Minibinder edits against a Pseudomonadota cupin domain-containing protein

The target was a cupin domain-containing protein from Pseudomonadota.

Target sequence: MPLSQDILGTYLHFRDDGRADTVPVTDAFWADLSAGRLPQLDQGRLMTAFTFSEPWATWERHPAGEELVLLLSGAADLVLDLPGGEQVTQLQTPGAYVLVPPNVWHTARTSLPTTLLFLTPGAGTEHRPIHR

Starting minibinder sequence: GETEEERARARRMGIIMKALSFLAANADANGDQLLREFGFTPEQLDALIAEMNPDNREIAREVIERQ

Co-folded model of the target and the binder:
């Protein structure tokens, strides 16, 4: 019998074969991930969620595919660093989202508690500091 | 170029860096919270930081050094 889960405490891994697994976010998860014991997450997509109340410290990009960034609560500006300049999209209503293209640096800014949901390709995510 | 080991390391670091970036984006986050939230020993955290690109290590240090 499937149970209701909170995405902040249990992620979802969607495999390339169309199946999905729950991924409990425990101390063991982070330890296993850092030790390289979760190679199955290198494929498919991982659905995660994070809460923040200050602007992100990093830009990020995903070479392996598109990333869904969806507002669950709060409000945020999603900023894409495009060749023609920064593009800012305001996420202000629960359910609003941006589908971020591969290899596009992006970050988020907010001034209130905000929760975003992500669906991220498993391979190759990169980060760089905001002020570098 | 890249070996499979290097690609695997890059993949796992992406998820970890996202989590660290979100901890850094919370004004009350600090080094003790980082260890509790992630369940790392100080030795595991040191090893993880050593695998990071130099530019990204600053983000981890900022969170750790907060009081």
């Amino acid at each position: 019998m499937p149970l209701s889960q909170d995405i902040l405490g249990t992620y979802l891994h969607f495999r390339d074969d169309g199946r999905a697994d729950t991924v409990p976010v425990t101390d063991a998860f982070w330890a296993d991930l850092s030790a390289g014991r979760l190679p199955q997450l290198d494929q498919g997509r991982l659905m995660t969620a994070f809460t923040f109340s200050e602007p992100w410290a990093t830009w990020e990009r995903h070479p392996a595919g598109e990333e869904l960034v969806l507002l669950l609560s709060g409000a945020a500006d999603l900023v894409l660093d495009l060749p023609g300049g920064e593009q800012v999209t305001q996420l202000q209503t629960p359910g609003a989202y941006v589908l971020v293209p591969p290899n596009v640096w992006h970050t988020a800014r907010t001034s209130l508690p905000t929760t975003l949901l992500f669906l991220t390709p498993g391979a190759g995510t990169e980060h760089r500091p905001i002020h570098r | 170029g890249e070996t499979e080991e290097e690609r695997a390391r890059a993949r796992r670091m992406g998820i970890i860096m996202k989590a660290l970036s979100f901890l850094a984006a919370n004004a009350d986050a600090n080094g003790d919270q980082l260890l509790r939230e992630f369940g790392f020993t100080p030795e595991q955290l040191d090893a993880l930081i050593a695998e990071m690109n130099p530019d990204n290590r600053e983000i981890a240090r900022e969170v750790i050094e907060r009081q």

All structures and binding outcomes described here were predicted by computer, and none was measured.

The first mutant changed A to V at position 19 and was far inferior to the starting design by the score. In the binder's first helix, A19 had rested against the target's W30 and F50. With valine there, the complex could not be modelled reliably. The likely explanation was that the two aromatic rings left room for a methyl group but not for a branched side chain. The starting design remained the parent, the best design so far and the base for the next edit.

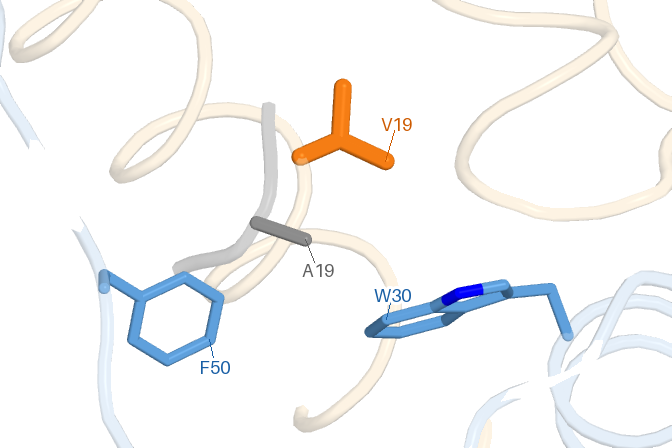
A to V at position 19, laid onto the parent's pose beside target W30 and F50, with the old side chain gray, the new one orange and the target's residues blue. The close-ups each come from a single predicted structure, whose polar contacts are dashed; only those that persist from model to model count as bonds in the text.

Changing I to L at position 15 left the score about level with the parent's. I15, also in the first helix, had lain against a hydrophobic patch formed by the target's W30, L33 and L46. Leucine kept W30 and L33 but lost L46, while the binder's L48 came into contact with target S34. The patch appeared to accept either shape of aliphatic side chain, and the parent kept I15.

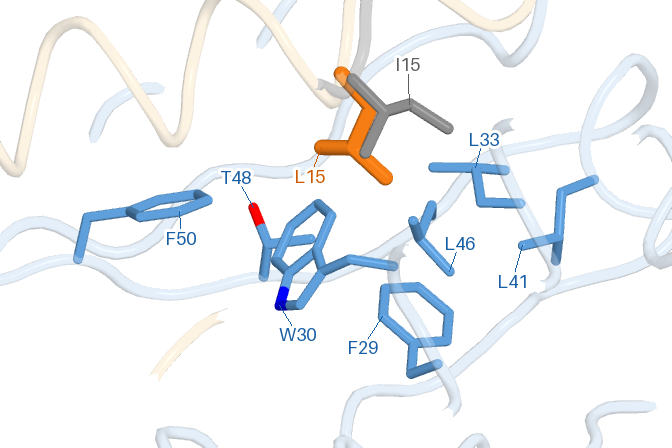
I to L at position 15, among target residues including W30, L33 and L46.

The next mutant combined E to A at position 37 with E to D at position 58, and the score did not separate it from the parent. E37, in the binder's second helix, had only grazed target D27 and W30, and the alanine made a backbone hydrogen bond to W30. In the fourth helix, E58 had formed a salt bridge with target R132, whereas the shorter aspartate found no lasting partner. Either both edits mattered little or their effects cancelled. Neither was carried forward.

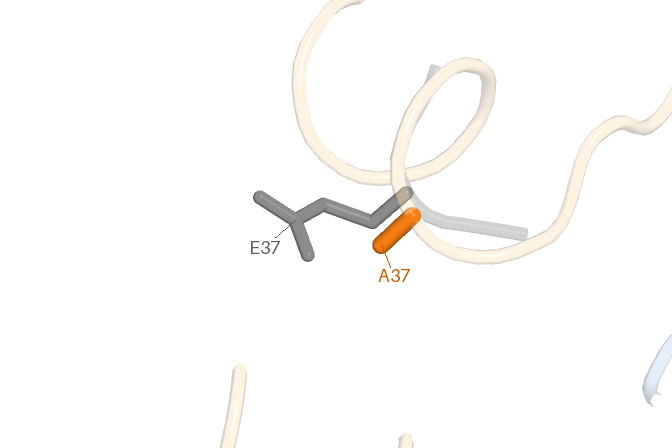
E to A at position 37, with no target residue near enough to be drawn.

With R to N at position 11, the design was superior to the parent by the score. R11, in the first helix, had touched target D42 and A123 and formed a salt bridge with D42. Asparagine retained only the A123 contact, and farther along the helix the binder's A25 gained a contact with target F52. These changes did not clearly explain the gain, although a short polar side chain may have fitted more easily beside the target loop that carried A123. This mutant became the parent.

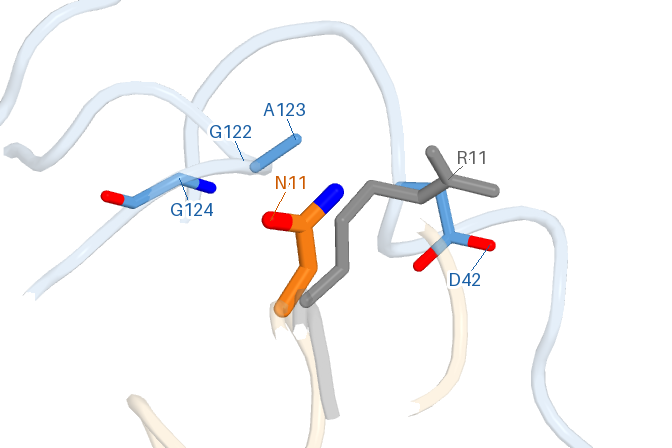
R to N at position 11, near target D42, G122, A123 and G124.

S to E at position 21 gave a mutant that was inferior by the score. The small hydroxyl side chain of S21, in the binder's first helix, had been hydrogen-bonded to target T58. The glutamate version yielded no dependable bound structure, so its contacts could not be compared. A negative charge may have been unwelcome so near an acidic part of the target that included E60. The edit was dropped.

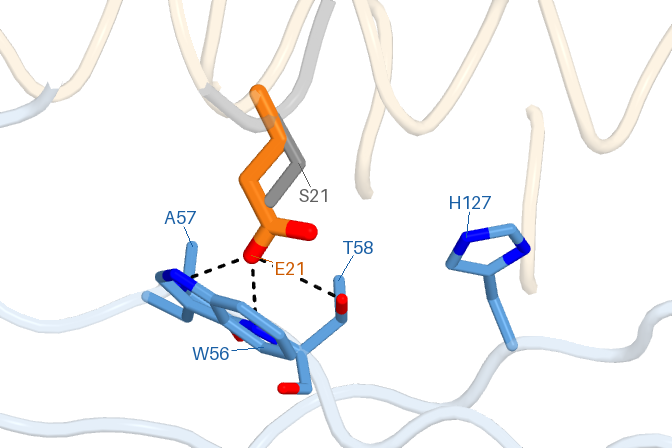
S to E at position 21, with target W56, A57, T58 and H127.

The score also rated F to Y at position 22 inferior to the parent. F22, late in the binder's first helix, had sat in an aromatic cluster made of the target's F50, F52, W56 and F118. Tyrosine held on to F50 and F52 but lost W56 and F118. The added hydroxyl probably made the ring too long to settle as deeply into the cluster. The parent was unchanged.

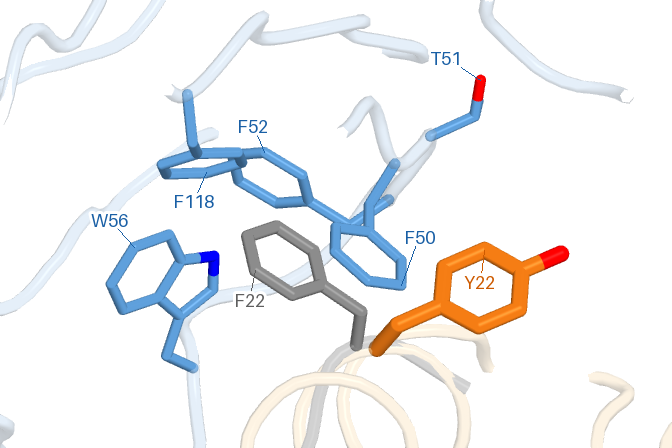
F to Y at position 22, beside target F50, F52, W56 and F118.

A mutant carrying S to D at position 21 came out inferior by the score. Aspartate kept the hydrogen bond to target T58, added hydrogen bonds to the backbone of A57 and T58, and pressed against W56, A57 and T58. Elsewhere, however, the binder's K18 lost its backbone hydrogen bond to target H127, and A25 lost contact with target W56. The local gains thus came at a cost to neighbouring residues. Both acidic replacements had now fared poorly, which pointed to charge as a possible cause, and S21 stayed.

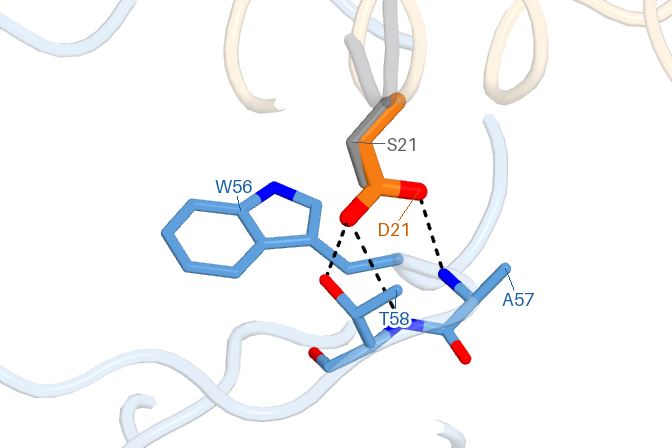
S to D at position 21, next to target W56, A57 and T58.

Changing K to Y at position 18 made the design far inferior by the score. From the middle of the first helix, K18 had run past the target's F50 and F118 to form salt bridges with E60 and E67, with a backbone hydrogen bond to H127 as well. Lysine suited this site because it offered a greasy stem to the rings and a positive tip to the acids. Tyrosine, bulkier and uncharged, could not supply that combination, which may be why no convincing complex emerged. K18 was retained.

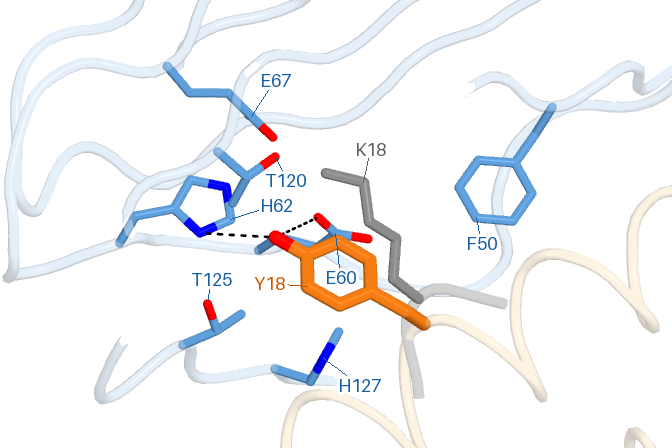
K to Y at position 18, among target residues including F50, E60, E67 and H127.

For A to E at position 25, the result was far inferior to the parent by the score. A25, at the end of the binder's first helix, had nestled against target F52, E54 and W56, close enough for its backbone to hydrogen-bond with the backbone of S53 and E54. The mutant's placement on the target was too uncertain to interpret. A long side chain plausibly prevented this close approach, and a negative charge beside target E54 may have added to the difficulty. The edit was not kept.

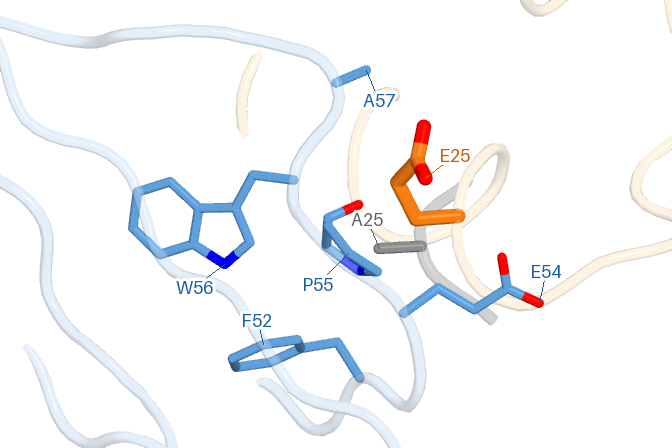
A to E at position 25, with target F52, E54, P55, W56 and A57.

By the score, L to M at position 48 was inferior to the parent. L48, in the binder's third helix, had only brushed target S34, and methionine made fuller contact with it. At the same time, the binder's K18 lost its backbone hydrogen bond to target H127, and A27 moved off target E54. An edit at the edge of the interface may have shifted how the whole binder sat. The parent kept L48.

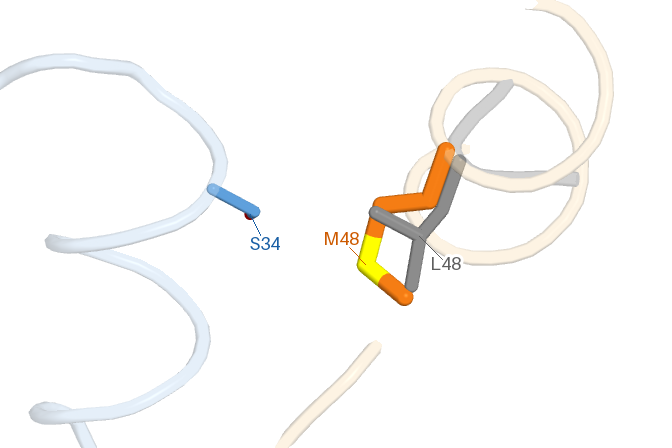
L to M at position 48, beside target S34.

The mutant with F to Q at position 22 proved superior by the score. Glutamine stayed against target F50, W56 and F118 and gave up F52. The binder's I15 gained contact with target L46, and A27 gained a backbone hydrogen bond to target E54. In exchange, the binder's A25 lost its side-on contacts with target F52 and E54, and N26 lost a hydrogen bond to the backbone of target T51. The aromatic cluster evidently did not require an aromatic partner. A slimmer, flexible, neutral side chain may have let the helix seat better while still reaching W56 and F118, which tyrosine had missed. This mutant became the parent.

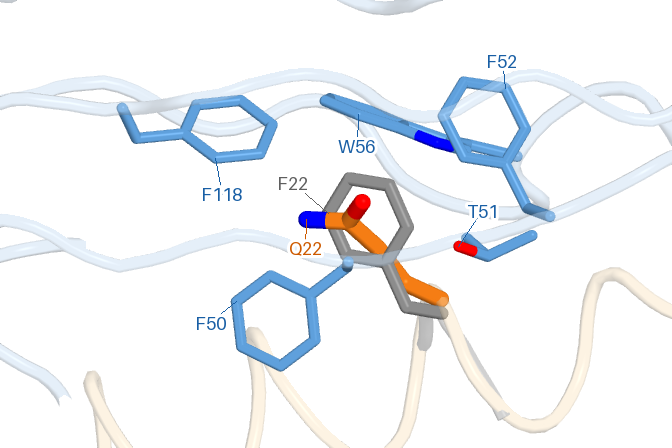
F to Q at position 22, amid target F50, F52, W56 and F118.

Going from Q to E at position 22 produced a design far inferior to the new parent by the score. Glutamate touched target F50 and W56 and hydrogen-bonded to W56, but it lost F118 and brought its negative charge close to target E60. The binder's I15 contact with target L46 and A27 hydrogen bond to target E54 disappeared, while R12 and F40 gained contacts with target S34. Because glutamine and glutamate are nearly the same shape, repulsion and the cost of burying a charge were the likeliest causes. Q22 was retained.

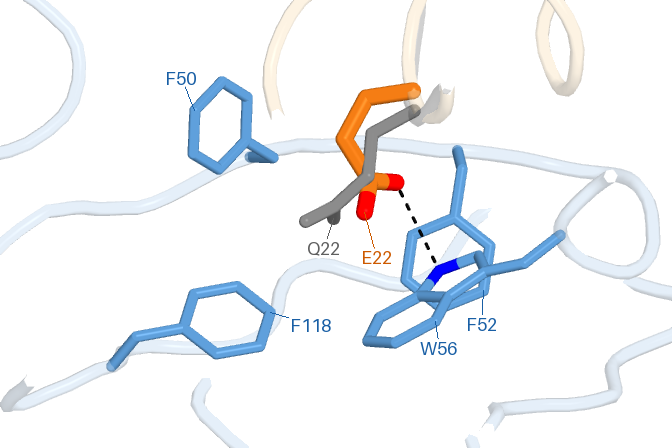
Q to E at position 22, with target F50, F52, W56 and F118.

Two edits, N to F at position 26 and E to T at position 58, together made a mutant that was far inferior by the score. N26, in the loop after the binder's first helix, had touched target F52 and hydrogen-bonded to both the backbone and side chain of S53. The binder's E58 had no persistent target contact in this parent. The mutant gave no trustworthy model of the complex. Losing the asparagine's hydrogen bonds was the more obvious suspect, but the two edits were not separated here, and both were discarded.

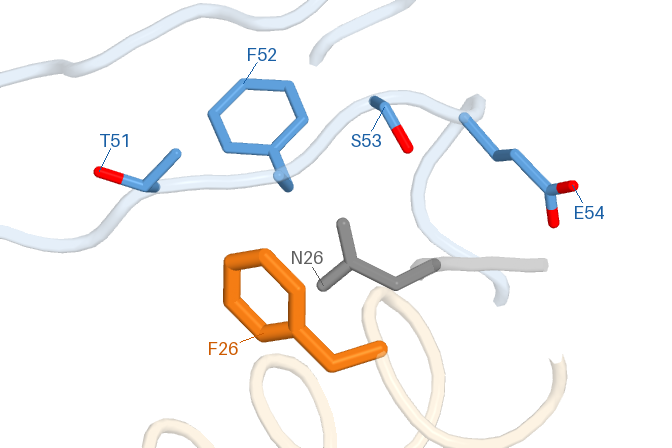
N to F at position 26, laid onto the parent's pose beside target T51, F52, S53 and E54.

S to L at position 21 scored much the same as the parent. Leucine replaced the serine's hydrogen bond to target T58 with nonpolar contact against T58 and H127. The site therefore seemed to need neither a small residue nor that hydrogen bond, which strengthened the inference that charge had been the trouble with glutamate and aspartate. With nothing gained, the parent kept S21.

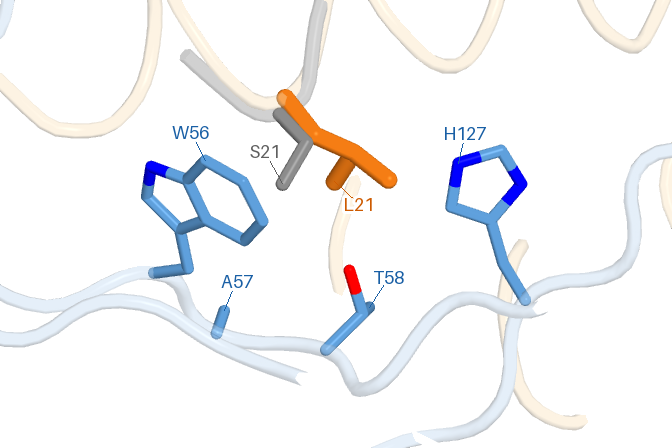
S to L at position 21, near target W56, A57, T58 and H127.

Pairing N to Q at position 56 with E to D at position 58 gave a design far superior to the parent by the score. Both positions lay in the binder's fourth helix. N56 had touched target H127 and hydrogen-bonded to its backbone, whereas Q56 made no sustained contact. D58 formed a salt bridge with target R132, which E58 had lacked in this parent.

The first helix adjusted too. The binder's N11 exchanged hydrogen bonds to target D42 and the backbone of L41 and G122 for a hydrogen bond to the backbone of G124. Its R12 formed a salt bridge with target D42, and its S21 moved snugly against target T58. The gain may have come from this wider reseating, but neither edit could be credited alone, and D58 had brought no gain when paired earlier with the edit at position 37. Both edits passed into the new parent.

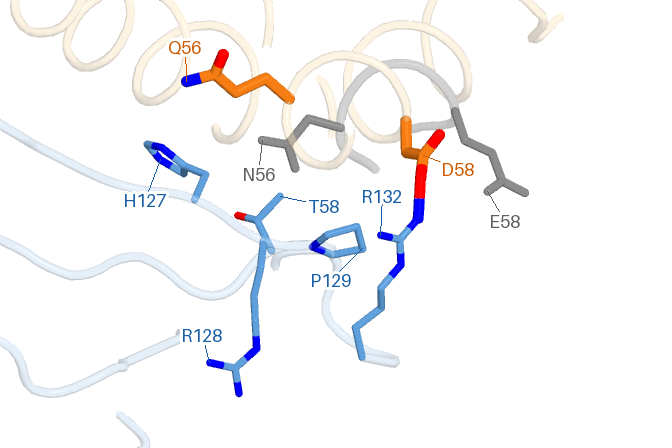
N to Q at position 56 and E to D at position 58, with target T58, H127, R128, P129 and R132.

Reversing the charge with D to K at position 58 made no real difference to the score. The salt bridge to target R132 was lost, and lysine lay against target P129 instead. This suggested that the salt bridge was dispensable and was unlikely to account by itself for the preceding gain. The parent kept D58.

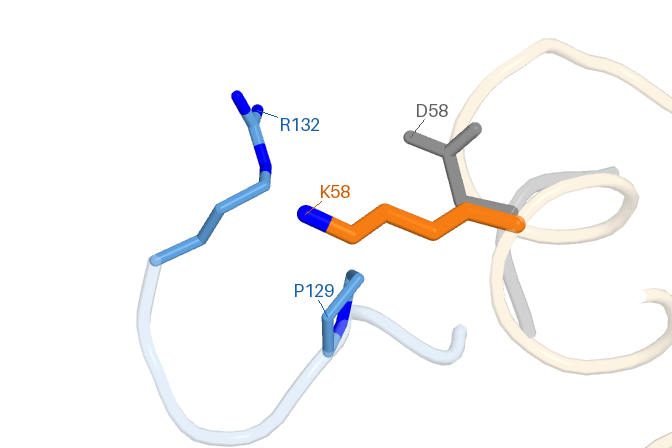
D to K at position 58, beside target P129 and R132.

The score placed A to Q at position 25 far below the parent. Glutamine still touched target W56, but it lost the alanine's contact with F52 and the backbone hydrogen bonds with S53 and E54. The binder's S21 and N26 also lost their hydrogen bonds to target T58 and the S53 backbone, respectively, while N11 gained a contact with target G122. Since neutral glutamine fared badly just as glutamate had, size was probably the main obstacle. A25 stayed.

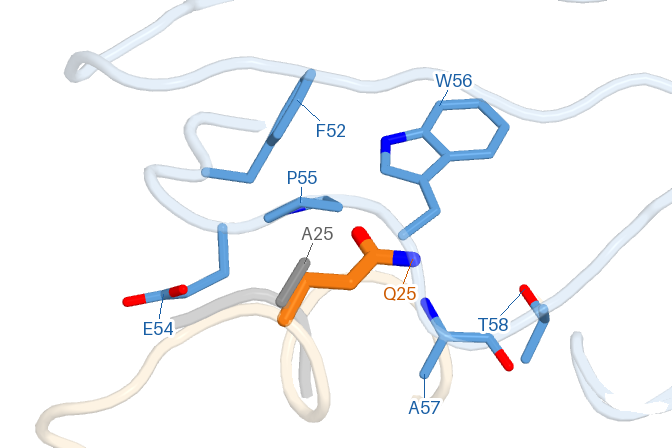
A to Q at position 25, among target residues including F52, E54 and W56.

N to Y at position 26 was far inferior to the parent by the score. In this parent, N26 had hydrogen-bonded to the backbone of target T51 and S53, whereas tyrosine merely leaned against T51. The binder's N11 shifted from target G124 toward L41 and G122, and D55 lost contact with target R128. Together with the earlier phenylalanine mutant, this suggested that a large ring could not stand in for a compact amide matched to the target's backbone. The edit was rejected.

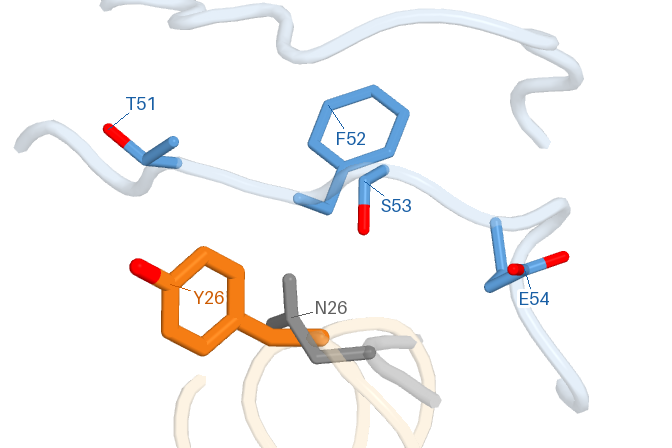
N to Y at position 26, with target T51, F52, S53 and E54.

The best design overall carried R to N at position 11, F to Q at position 22, N to Q at position 56 and E to D at position 58. It was far superior to the starting design by the score, and its interface was predicted with confidence.

Final minibinder sequence: GETEEERARANRMGIIMKALSQLAANADANGDQLLREFGFTPEQLDALIAEMNPDQRDIAREVIERQ

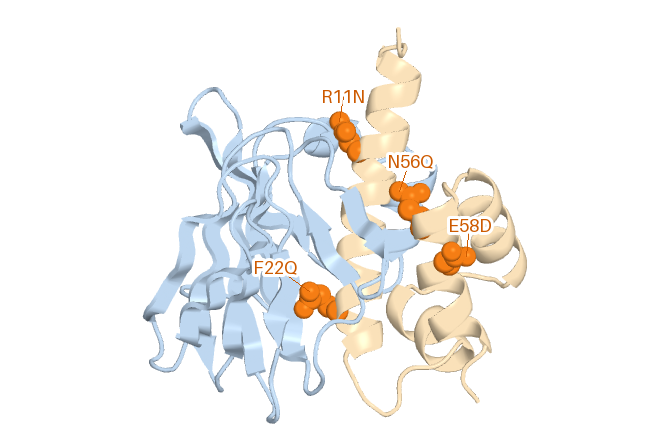
The whole final complex, with the target pale blue, the binder pale orange and the side chains that differ from the start shown as orange spheres.

The predictions favored a binder whose first helix and following loop carried most of the interface. They favored lysine at position 18, reaching past target F50 and F118 to E60 and E67, and alanine at positions 19 and 25, where the helix ran close to the target's aromatic rings and backbone. Neutral amides did best at position 22 in the aromatic cluster, at position 26 along the backbone of target T51 and S53, and at position 11 beside target A123 and G124. Position 15 accepted isoleucine or leucine against target W30 and L33, a patch also covered by the binder's unedited I16, with F38 and F40 against W30. Position 21 accepted serine or leucine. In the fourth helix, D55 and I59 met the target's tail around P129, and Q56 with D58 was favored as a pair, although position 58 also tolerated lysine.

The predictions disfavored larger side chains at binder positions 19 and 25, acidic ones at 21 and 22, tyrosine at 18 or 22, aromatic rings at 26 and methionine at 48. Added contacts at an edited residue were a poor guide to predicted binding when they came with losses elsewhere along the interface.